The target was transglycosylase SLT domain 1 from an uncultured Caudovirales phage.

Target sequence: MPAHTEAATRGDCPQHHAILKRYGLPPKIFGPIAYRESRCSFTSISAIRKSTGRPDVGLLQIQGSWKTVTHRVCRLKPNENHIVALTRPDCQLRVAAYLYADGKGLGHWRATSGTHG

Starting binder sequence: DIRDVTVSADDAEAAARAFPNPDERALAREGVRRLLASPEYARGPGRIRSFEAETPRGRVRVYIFPVRDEDGRPRLLLIAEILR

Predicted starting complex, target first:
């Protein structure tokens, strides 16, 4: 009987657990979310949403429509673009931490947090 | 001051028309042309690229994000920043 062997892939981005924890994002929660959202990549860019004309950006797929929030949270200069900034780990995780704390919690990642199973 | 636009992946001239500022148009046209001619882009999905040039209004940087629309068609999201 032939053996079929696949390399096991961790579904929780363990390479990012330390930086997630540093920004107050529990790795046991956000590791799996990051895997599902971006396959662990800070430079992942989604399809353009028709509703906003913007993609989702980065490890946790922060919506490109969060212009004002991203500028404030990442302390961007007026000449900096928020979509570009969201590809940087520091800005990505600061915005994610802000959204996690804003009363909706994991509601910003409902499809990938397992809250619907 | 900052603009972002989405254009067809095949059309550097349409990219240029999306920017009202002539310096941004020239830089976007050249950047898209260079991306489409690059061997790396021809081989597969593009990574985010950026380039900059001095202009009469100061230094300008253009970012090119290879993306898809909701129908899966390849598009480019272009973002221009004036760096001063």
């Amino acid at each position: 009987m032939p053996a079929h062997t696949e390399a096991a892939t961790r579904g929780d981005c363990p390479q990012h657990h330390a930086i997630l924890k540093r920004y107050g994002l529990p790795p046991k929660i956000f590791g799996p979310i990051a895997y599902r959202e971006s396959r662990c990549s800070f430079t992942s860019i989604s399809a353009i949403r028709k509703s906003t004309g913007r993609p989702d950006v980065g490890l946790l797929q922060i919506q490109g429509s969060w212009k004002t929030v991203t500028h404030r949270v990442c302390r961007l200069k007026p000449n900096e673009n928020h979509i570009v900034a969201l590809t940087r780990p520091d800005c990505q995780l600061r915005v994610a931490a802000y959204l996690y704390a804003d009363g909706k919690g994991l509601g910003h990642w409902r499809a990938t947090s397992g809250t619907h199973g | 001051d900052i603009r972002d636009v989405t254009v067809s992946a095949d059309d550097a001239e349409a990219a240029a028309r999306a920017f009202p500022n002539p310096d941004e148009r020239a830089l976007a046209r050249e950047g898209v042309r260079r991306l489409l001619a690059s061997p790396e882009y021809a081989r597969g999905p593009g990574r985010i690229r950026s380039f900059e040039a001095e202009t009469p209004r100061g230094r300008v940087r253009v970012y090119i994000f290879p993306v898809r629309d909701e129908d899966g068609r390849p598009r480019l999201l272009l973002i221009a920043e004036i760096l001063r």

All structures and binding effects described here came from computation rather than measurement.

## Trial 1: L77A and I79F

Together, L77A and I79F, both in the binder's fourth strand, were expected to hurt binding greatly. L77 had rested against target P55 and I83, and I79 against target N81, I83 and V84. The variant could not be placed reliably on the target. Alanine may have left a gap and phenylalanine may have crowded its neighbours, but their effects could not be separated.

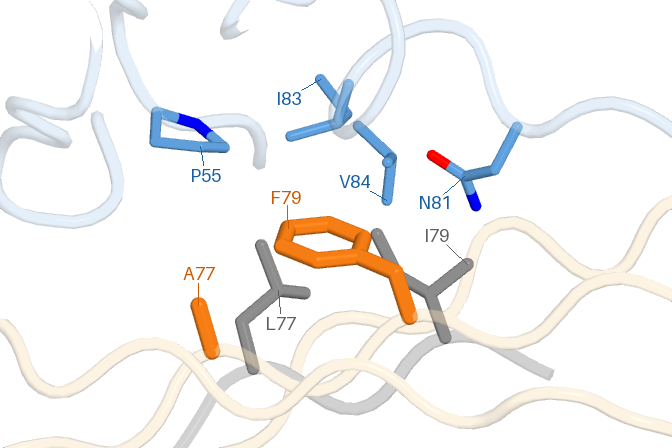
Binder replacements I79F and L77A near target P55, N81, I83 and V84, with old side chains gray, new ones orange and target residues blue. Only one of the repeated predictions is pictured each time, with dashes for its possible hydrogen bonds; the text counts only contacts that most of the models share.

## Trial 2: D1E and E81D

Predicted affinity decreased with D1E and E81D. Binder D1, at the start of the chain, had no lasting contact with the target. Binder E81, in the fourth strand, had lain against target E80 and N81 and hydrogen-bonded to the N81 backbone. No dependable binding arrangement emerged. Aspartate keeps the charge but is one carbon shorter, so lost reach was a plausible cause, although D1E could have contributed.

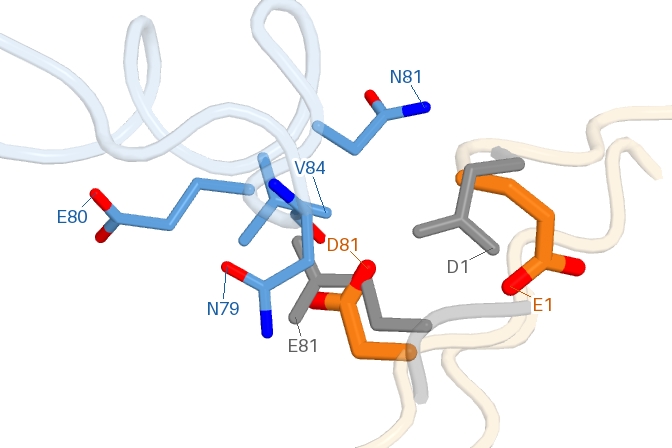
Binder replacements E81D and D1E, with target N79, E80, N81 and V84.

## Trial 3: D10P and Y63F

The pair D10P and Y63F was expected to reduce affinity. Binder D10 sat in a loop without steady target contact, while Y63, in the third strand, leaned on target V84. The variant's position on the target was uncertain. Phenylalanine keeps the ring that met V84, so the old contact offered no obvious explanation. Either the missing hydroxyl or proline's constraint on the loop might have mattered.

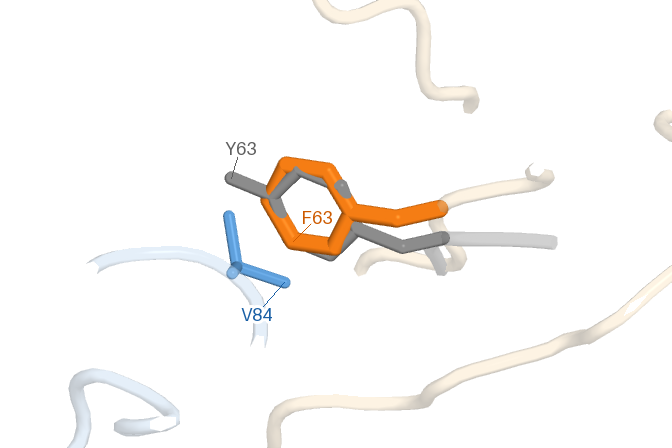
Binder replacement Y63F beside target V84.

## Trial 4: D4M

D4M, in the binder's first strand, lowered predicted affinity. Aspartate had formed a salt bridge with target R54, whereas methionine lay against target R54, P55 and I83. The binder also shifted: its F65 lost target I83, its V67 lost target I48, and its R68 lost a backbone hydrogen bond to that same I48. The new nonpolar contacts apparently could not make up for the lost charge pair and the displacement.

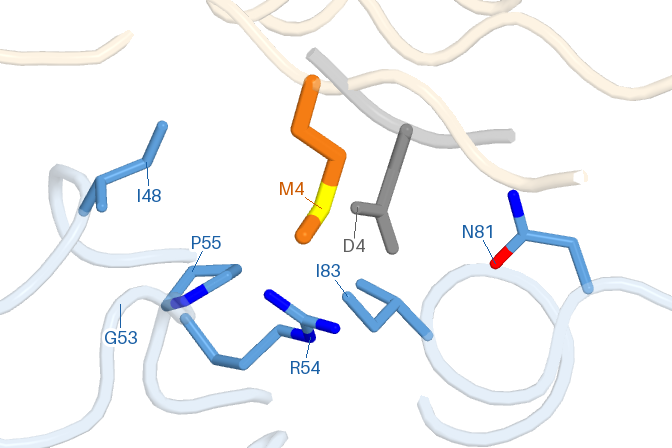
Binder replacement D4M among target I48, G53, R54, P55, N81 and I83.

## Trial 5: V60L and R75A

Predicted affinity increased with V60L and R75A, in the binder's third and fourth strands. Neither position touched the target consistently, before or after. Elsewhere, binder R68 gained contact with target A47, and binder E70 gained target I48 while losing R49 and a hydrogen bond to the K50 backbone. The effect was presumably indirect, and neither replacement could be credited alone. Both were carried forward in the new running best.

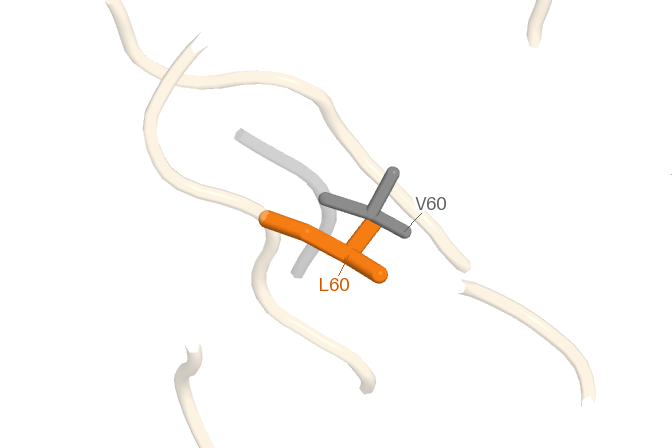
Binder replacement V60L, with no target residue close enough to be drawn.

## Trial 6: E81K and R84Y

Combining E81K with R84Y was expected to reduce affinity sharply from the running best. Binder E81 had touched target N81 and hydrogen-bonded to its backbone, while binder R84, at the chain's end, had no stable contact. The modelling did not settle on a convincing complex. Lysine cannot accept a hydrogen bond as a carboxylate does, which may explain the loss, though R84Y was not ruled out.

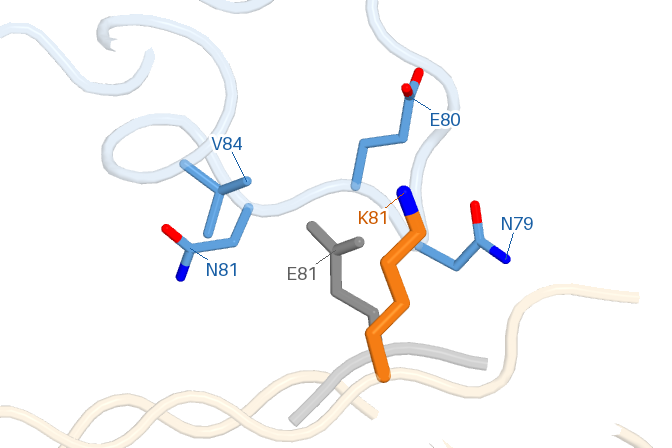
Binder replacement E81K near target N79, E80, N81 and V84.

## Trial 7: R68M and I79A

A large fall in predicted affinity followed R68M and I79A, and no reliable placement was found. Binder R68, in the third strand, had touched target A47 and made a backbone-to-backbone hydrogen bond with target I48, a bond methionine could in principle retain. Binder I79 had covered target N81, I83 and V84, which alanine would struggle to do. Together with trial 1, this suggested that the site suited a medium-sized side chain, though neither trial changed I79 alone.

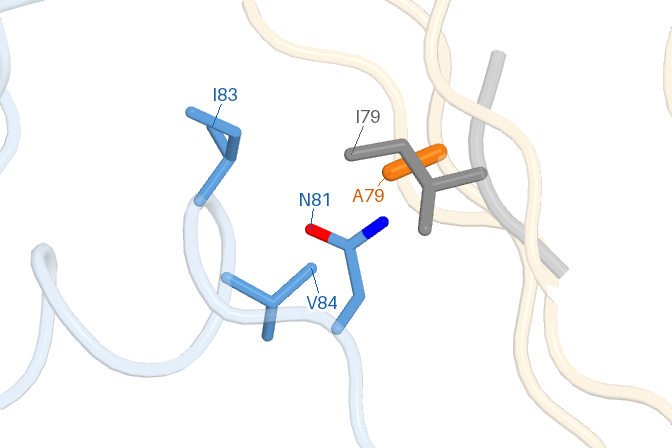
Binder replacement I79A facing target N81, I83 and V84.

## Trial 8: F65M and L77A

F65M with L77A was expected to hurt severely. In the running best, binder F65 extended from the third strand to target I45, I83, V84 and T87, and binder L77 met target P55 and I83. The variant had no well-defined position on the target. Trading a flat ring for a flexible chain while also shortening the leucine probably thinned the nonpolar packing around target I83.

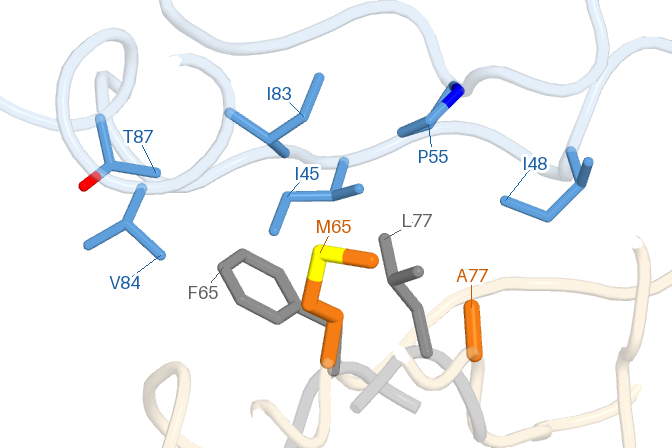
Binder replacements F65M and L77A, with target I45, I48, P55, I83, V84 and T87.

## Trial 9: F65L and E70R

With F65L and E70R, predicted affinity dropped steeply, and the modelled complex was too uncertain to show new contacts. Leucine is hydrophobic but might not span the surface from target I45 to T87 as binder F65 had. Binder E70, in a loop, had lain against target I48 and K50, so arginine could have brought like charges together. Either replacement might have been responsible.

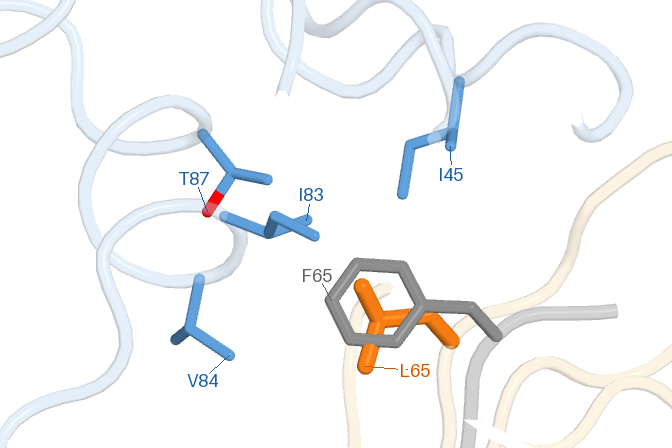
Binder replacement F65L opposite target I45, I83, V84 and T87.

## Trial 10: I2E

I2E, near the binder's N-terminus, was expected to enhance affinity. In the running best, isoleucine had only grazed target N81. Glutamate formed a salt bridge with target K67, lay against target N79 and N81, and hydrogen-bonded to N81. This polar edge of the site seemed better served by a carboxylate than by a hydrocarbon. I2E joined V60L and R75A in the running best.

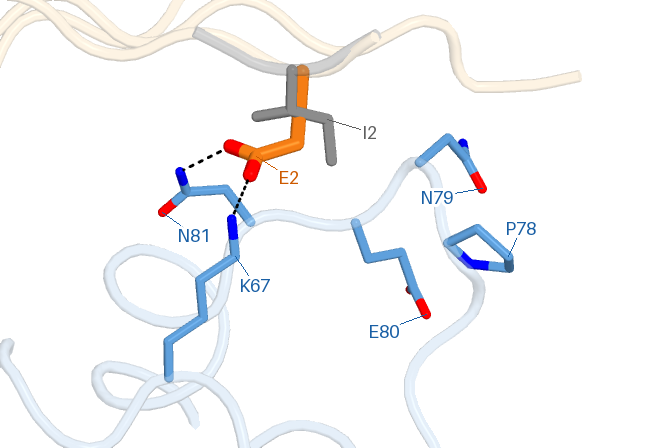
Binder replacement I2E with target K67, P78, N79, E80 and N81.

## Trial 11: Y63E

Y63E cut predicted affinity sharply. The binder's tyrosine had rested on target V84, and with glutamate there the binder could not be positioned with confidence. A charged group is a poor partner for valine, so losing the ring's nonpolar surface was a likely cause. The ring had not been enough to preserve predicted affinity in trial 3, although D10P complicated that comparison.

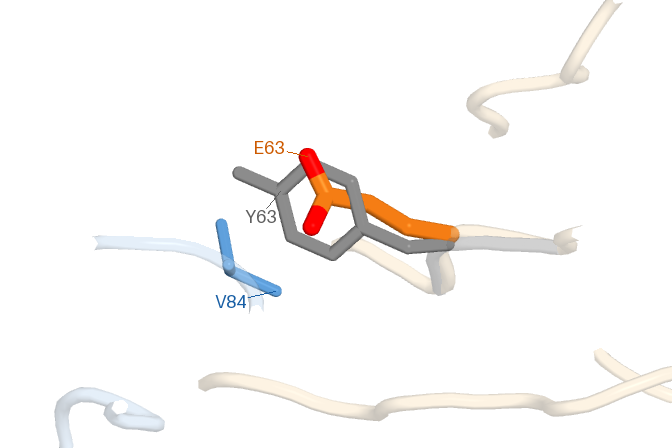
Binder replacement Y63E beside target V84, with the variant laid onto the earlier design's pose.

## Trial 12: T6F

T6F, in the binder's first strand, was expected to hurt a great deal. Threonine had only brushed target I48, and phenylalanine left the binder without a dependable fit. The ring may have been too bulky for the space, or the strand may have favored a side chain branched close to the backbone, as threonine is. The faint original contact could not decide between these readings.

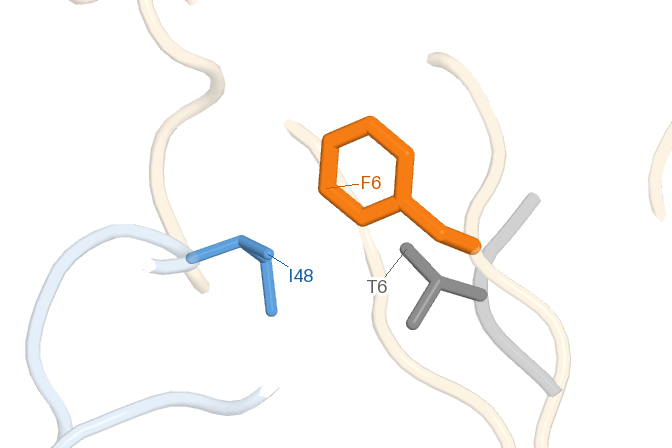
Binder replacement T6F near target I48.

## Trial 13: D4T

Predicted affinity decreased greatly with D4T. In the running best, binder D4 had a salt bridge with target R54 and a hydrogen bond to target N81. Threonine kept neither and made only glancing contact with R54. Since both nonpolar methionine and polar threonine had fared worse than aspartate, negative charge appeared to be what this position needed.

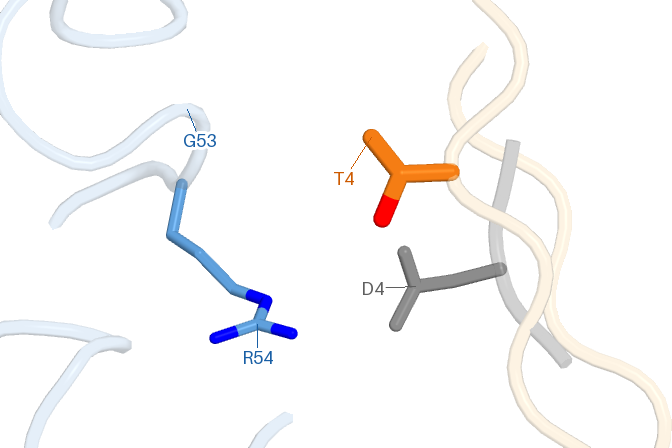
Binder replacement D4T near target G53 and R54, with the old binder laid onto the new pose.

## Trial 14: E81D

On its own, E81D was expected to reduce affinity substantially. Binder E81 had touched target E80 and N81 and hydrogen-bonded to the N81 backbone, whereas the aspartate variant gave no trustworthy arrangement. This isolated a replacement that had been paired in trial 2. Charge alone was evidently insufficient, and the carboxylate probably needed glutamate's length to reach the target backbone.

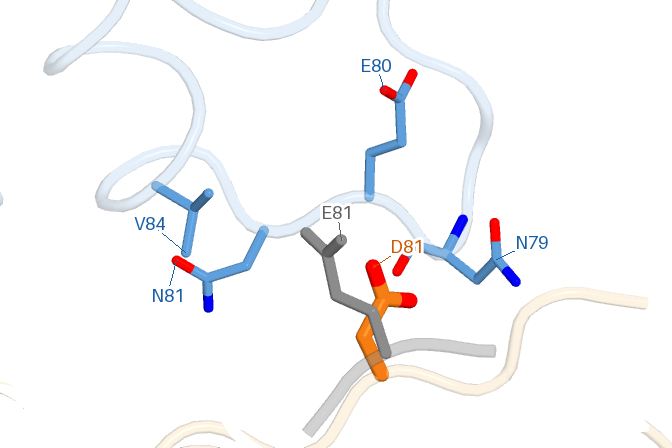
Binder replacement E81D alongside target N79, E80, N81 and V84.

## Trial 15: F65Y

F65Y brought a large decrease in predicted affinity. The binder's phenylalanine had contacted target I45, I83, V84 and T87, but tyrosine retained only I45. The added hydroxyl probably lacked room or a polar partner in this largely nonpolar patch. Along with the paired trials of methionine and leucine, this pointed to a preference for phenylalanine's particular shape.

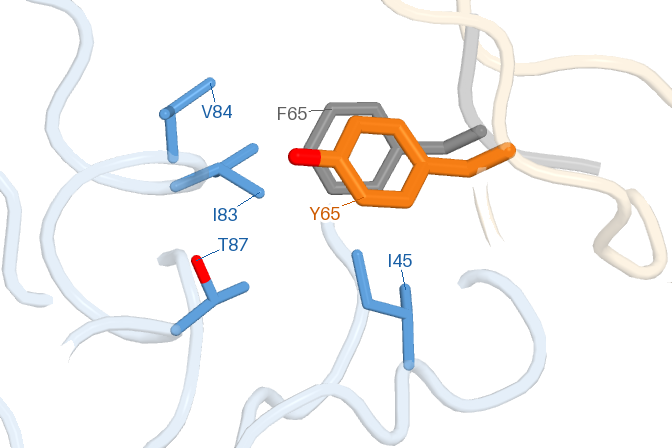
Binder replacement F65Y with target I45, I83, V84 and T87.

## Trial 16: V67A

V67A, in the binder's third strand, was expected to hurt badly. Valine had sat against target I48, and the alanine variant had no clear binding position. Trimming the side chain likely removed packing next to the backbone hydrogen bond between binder R68 and target I48. Alanine's weaker tendency to form strands may also have played a part.

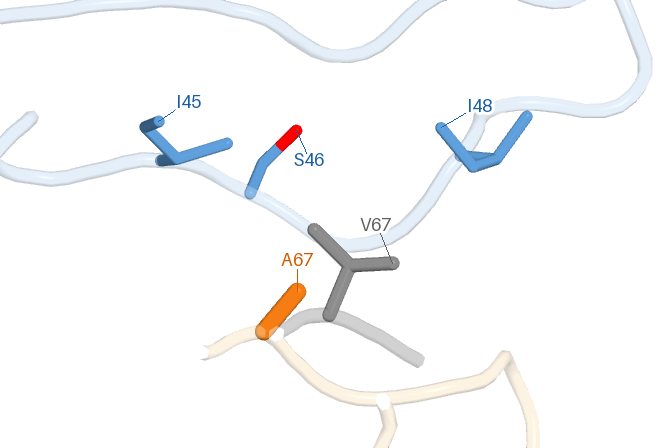
Binder replacement V67A near target I45, S46 and I48.

## Trial 17: D4E

D4E was expected to help. Glutamate preserved the salt bridge with target R54 and the hydrogen bond to target N81, and it also packed against N81. Unlike methionine and threonine, it kept the negative charge, and its extra carbon seemed to allow a closer fit. D4E was carried forward into the running best.

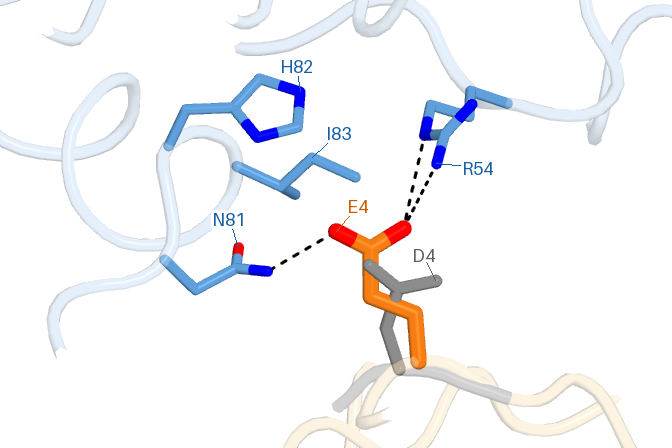
Binder replacement D4E among target R54, N81, H82 and I83.

## Trial 18: T6I and N21D

T6I and N21D left predicted affinity essentially unchanged. At binder position 6, isoleucine turned threonine's faint touch on target I48 into fuller packing, while binder loop position 21 had no steady contact in either form. The smaller, branched isoleucine seemed tolerable where phenylalanine had not been, but the added contact brought the pair no net gain. Neither replacement was kept.

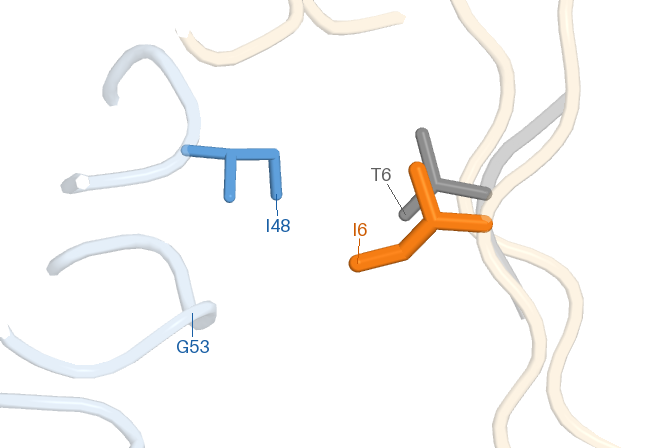
Binder replacement T6I near target I48 and G53.

## What this target wants from a binder

The overall best design came from trial 17 and carried I2E, D4E, V60L and R75A. Its predicted affinity was far higher than that of the starting binder, and its interface was modelled with confidence.

Final binder sequence: DEREVTVSADDAEAAARAFPNPDERALAREGVRRLLASPEYARGPGRIRSFEAETPRGRLRVYIFPVRDEDGRPALLLIAEILR

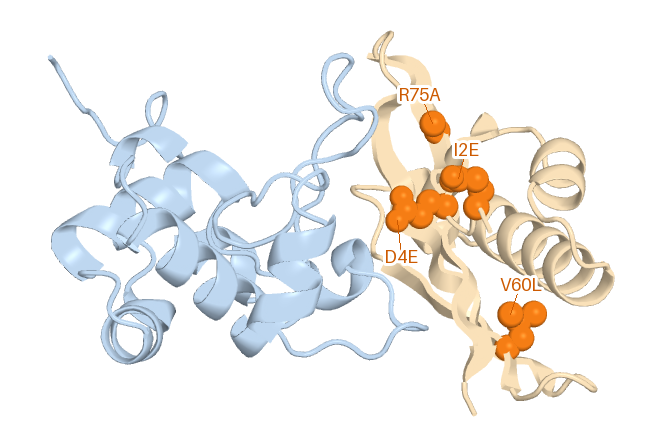
The whole final complex, with the target pale blue, the binder pale orange and the side chains that differ from the start as orange spheres.

The predictions favored a closely fitted nonpolar centre. Binder F65, L77 and I79 gathered around target I83, Y63 covered target V84, binder I48 met target I45, and V67 lay against target I45 and I48. Single replacements supported phenylalanine at 65, tyrosine over glutamate at 63, and valine over alanine at 67. The case for medium-sized aliphatic side chains at 77 and 79 rested only on paired replacements.

Around that centre, the predictions favored acidic side chains with enough reach: binder E4 for target R54 and N81, and binder E81 for the target N81 backbone. Glutamate was also preferred at binder position 2, although its contacts, including the salt bridge to target K67, were not evident in the final model. The backbones of binder R68 and I82 hydrogen-bonded to target I48 and N79, respectively, and binder E70 lay against target I48 and K50. V60L and R75A were favored as a pair, without direct contact.

In the binder, the predictions argued against removing the charge at 4, shortening the glutamate at 81, adding a hydroxyl at 65, shrinking 67, placing an acid at 63 or putting a bulky ring at 6. They favored matching the charge and shape of each part of the site over simply adding contact.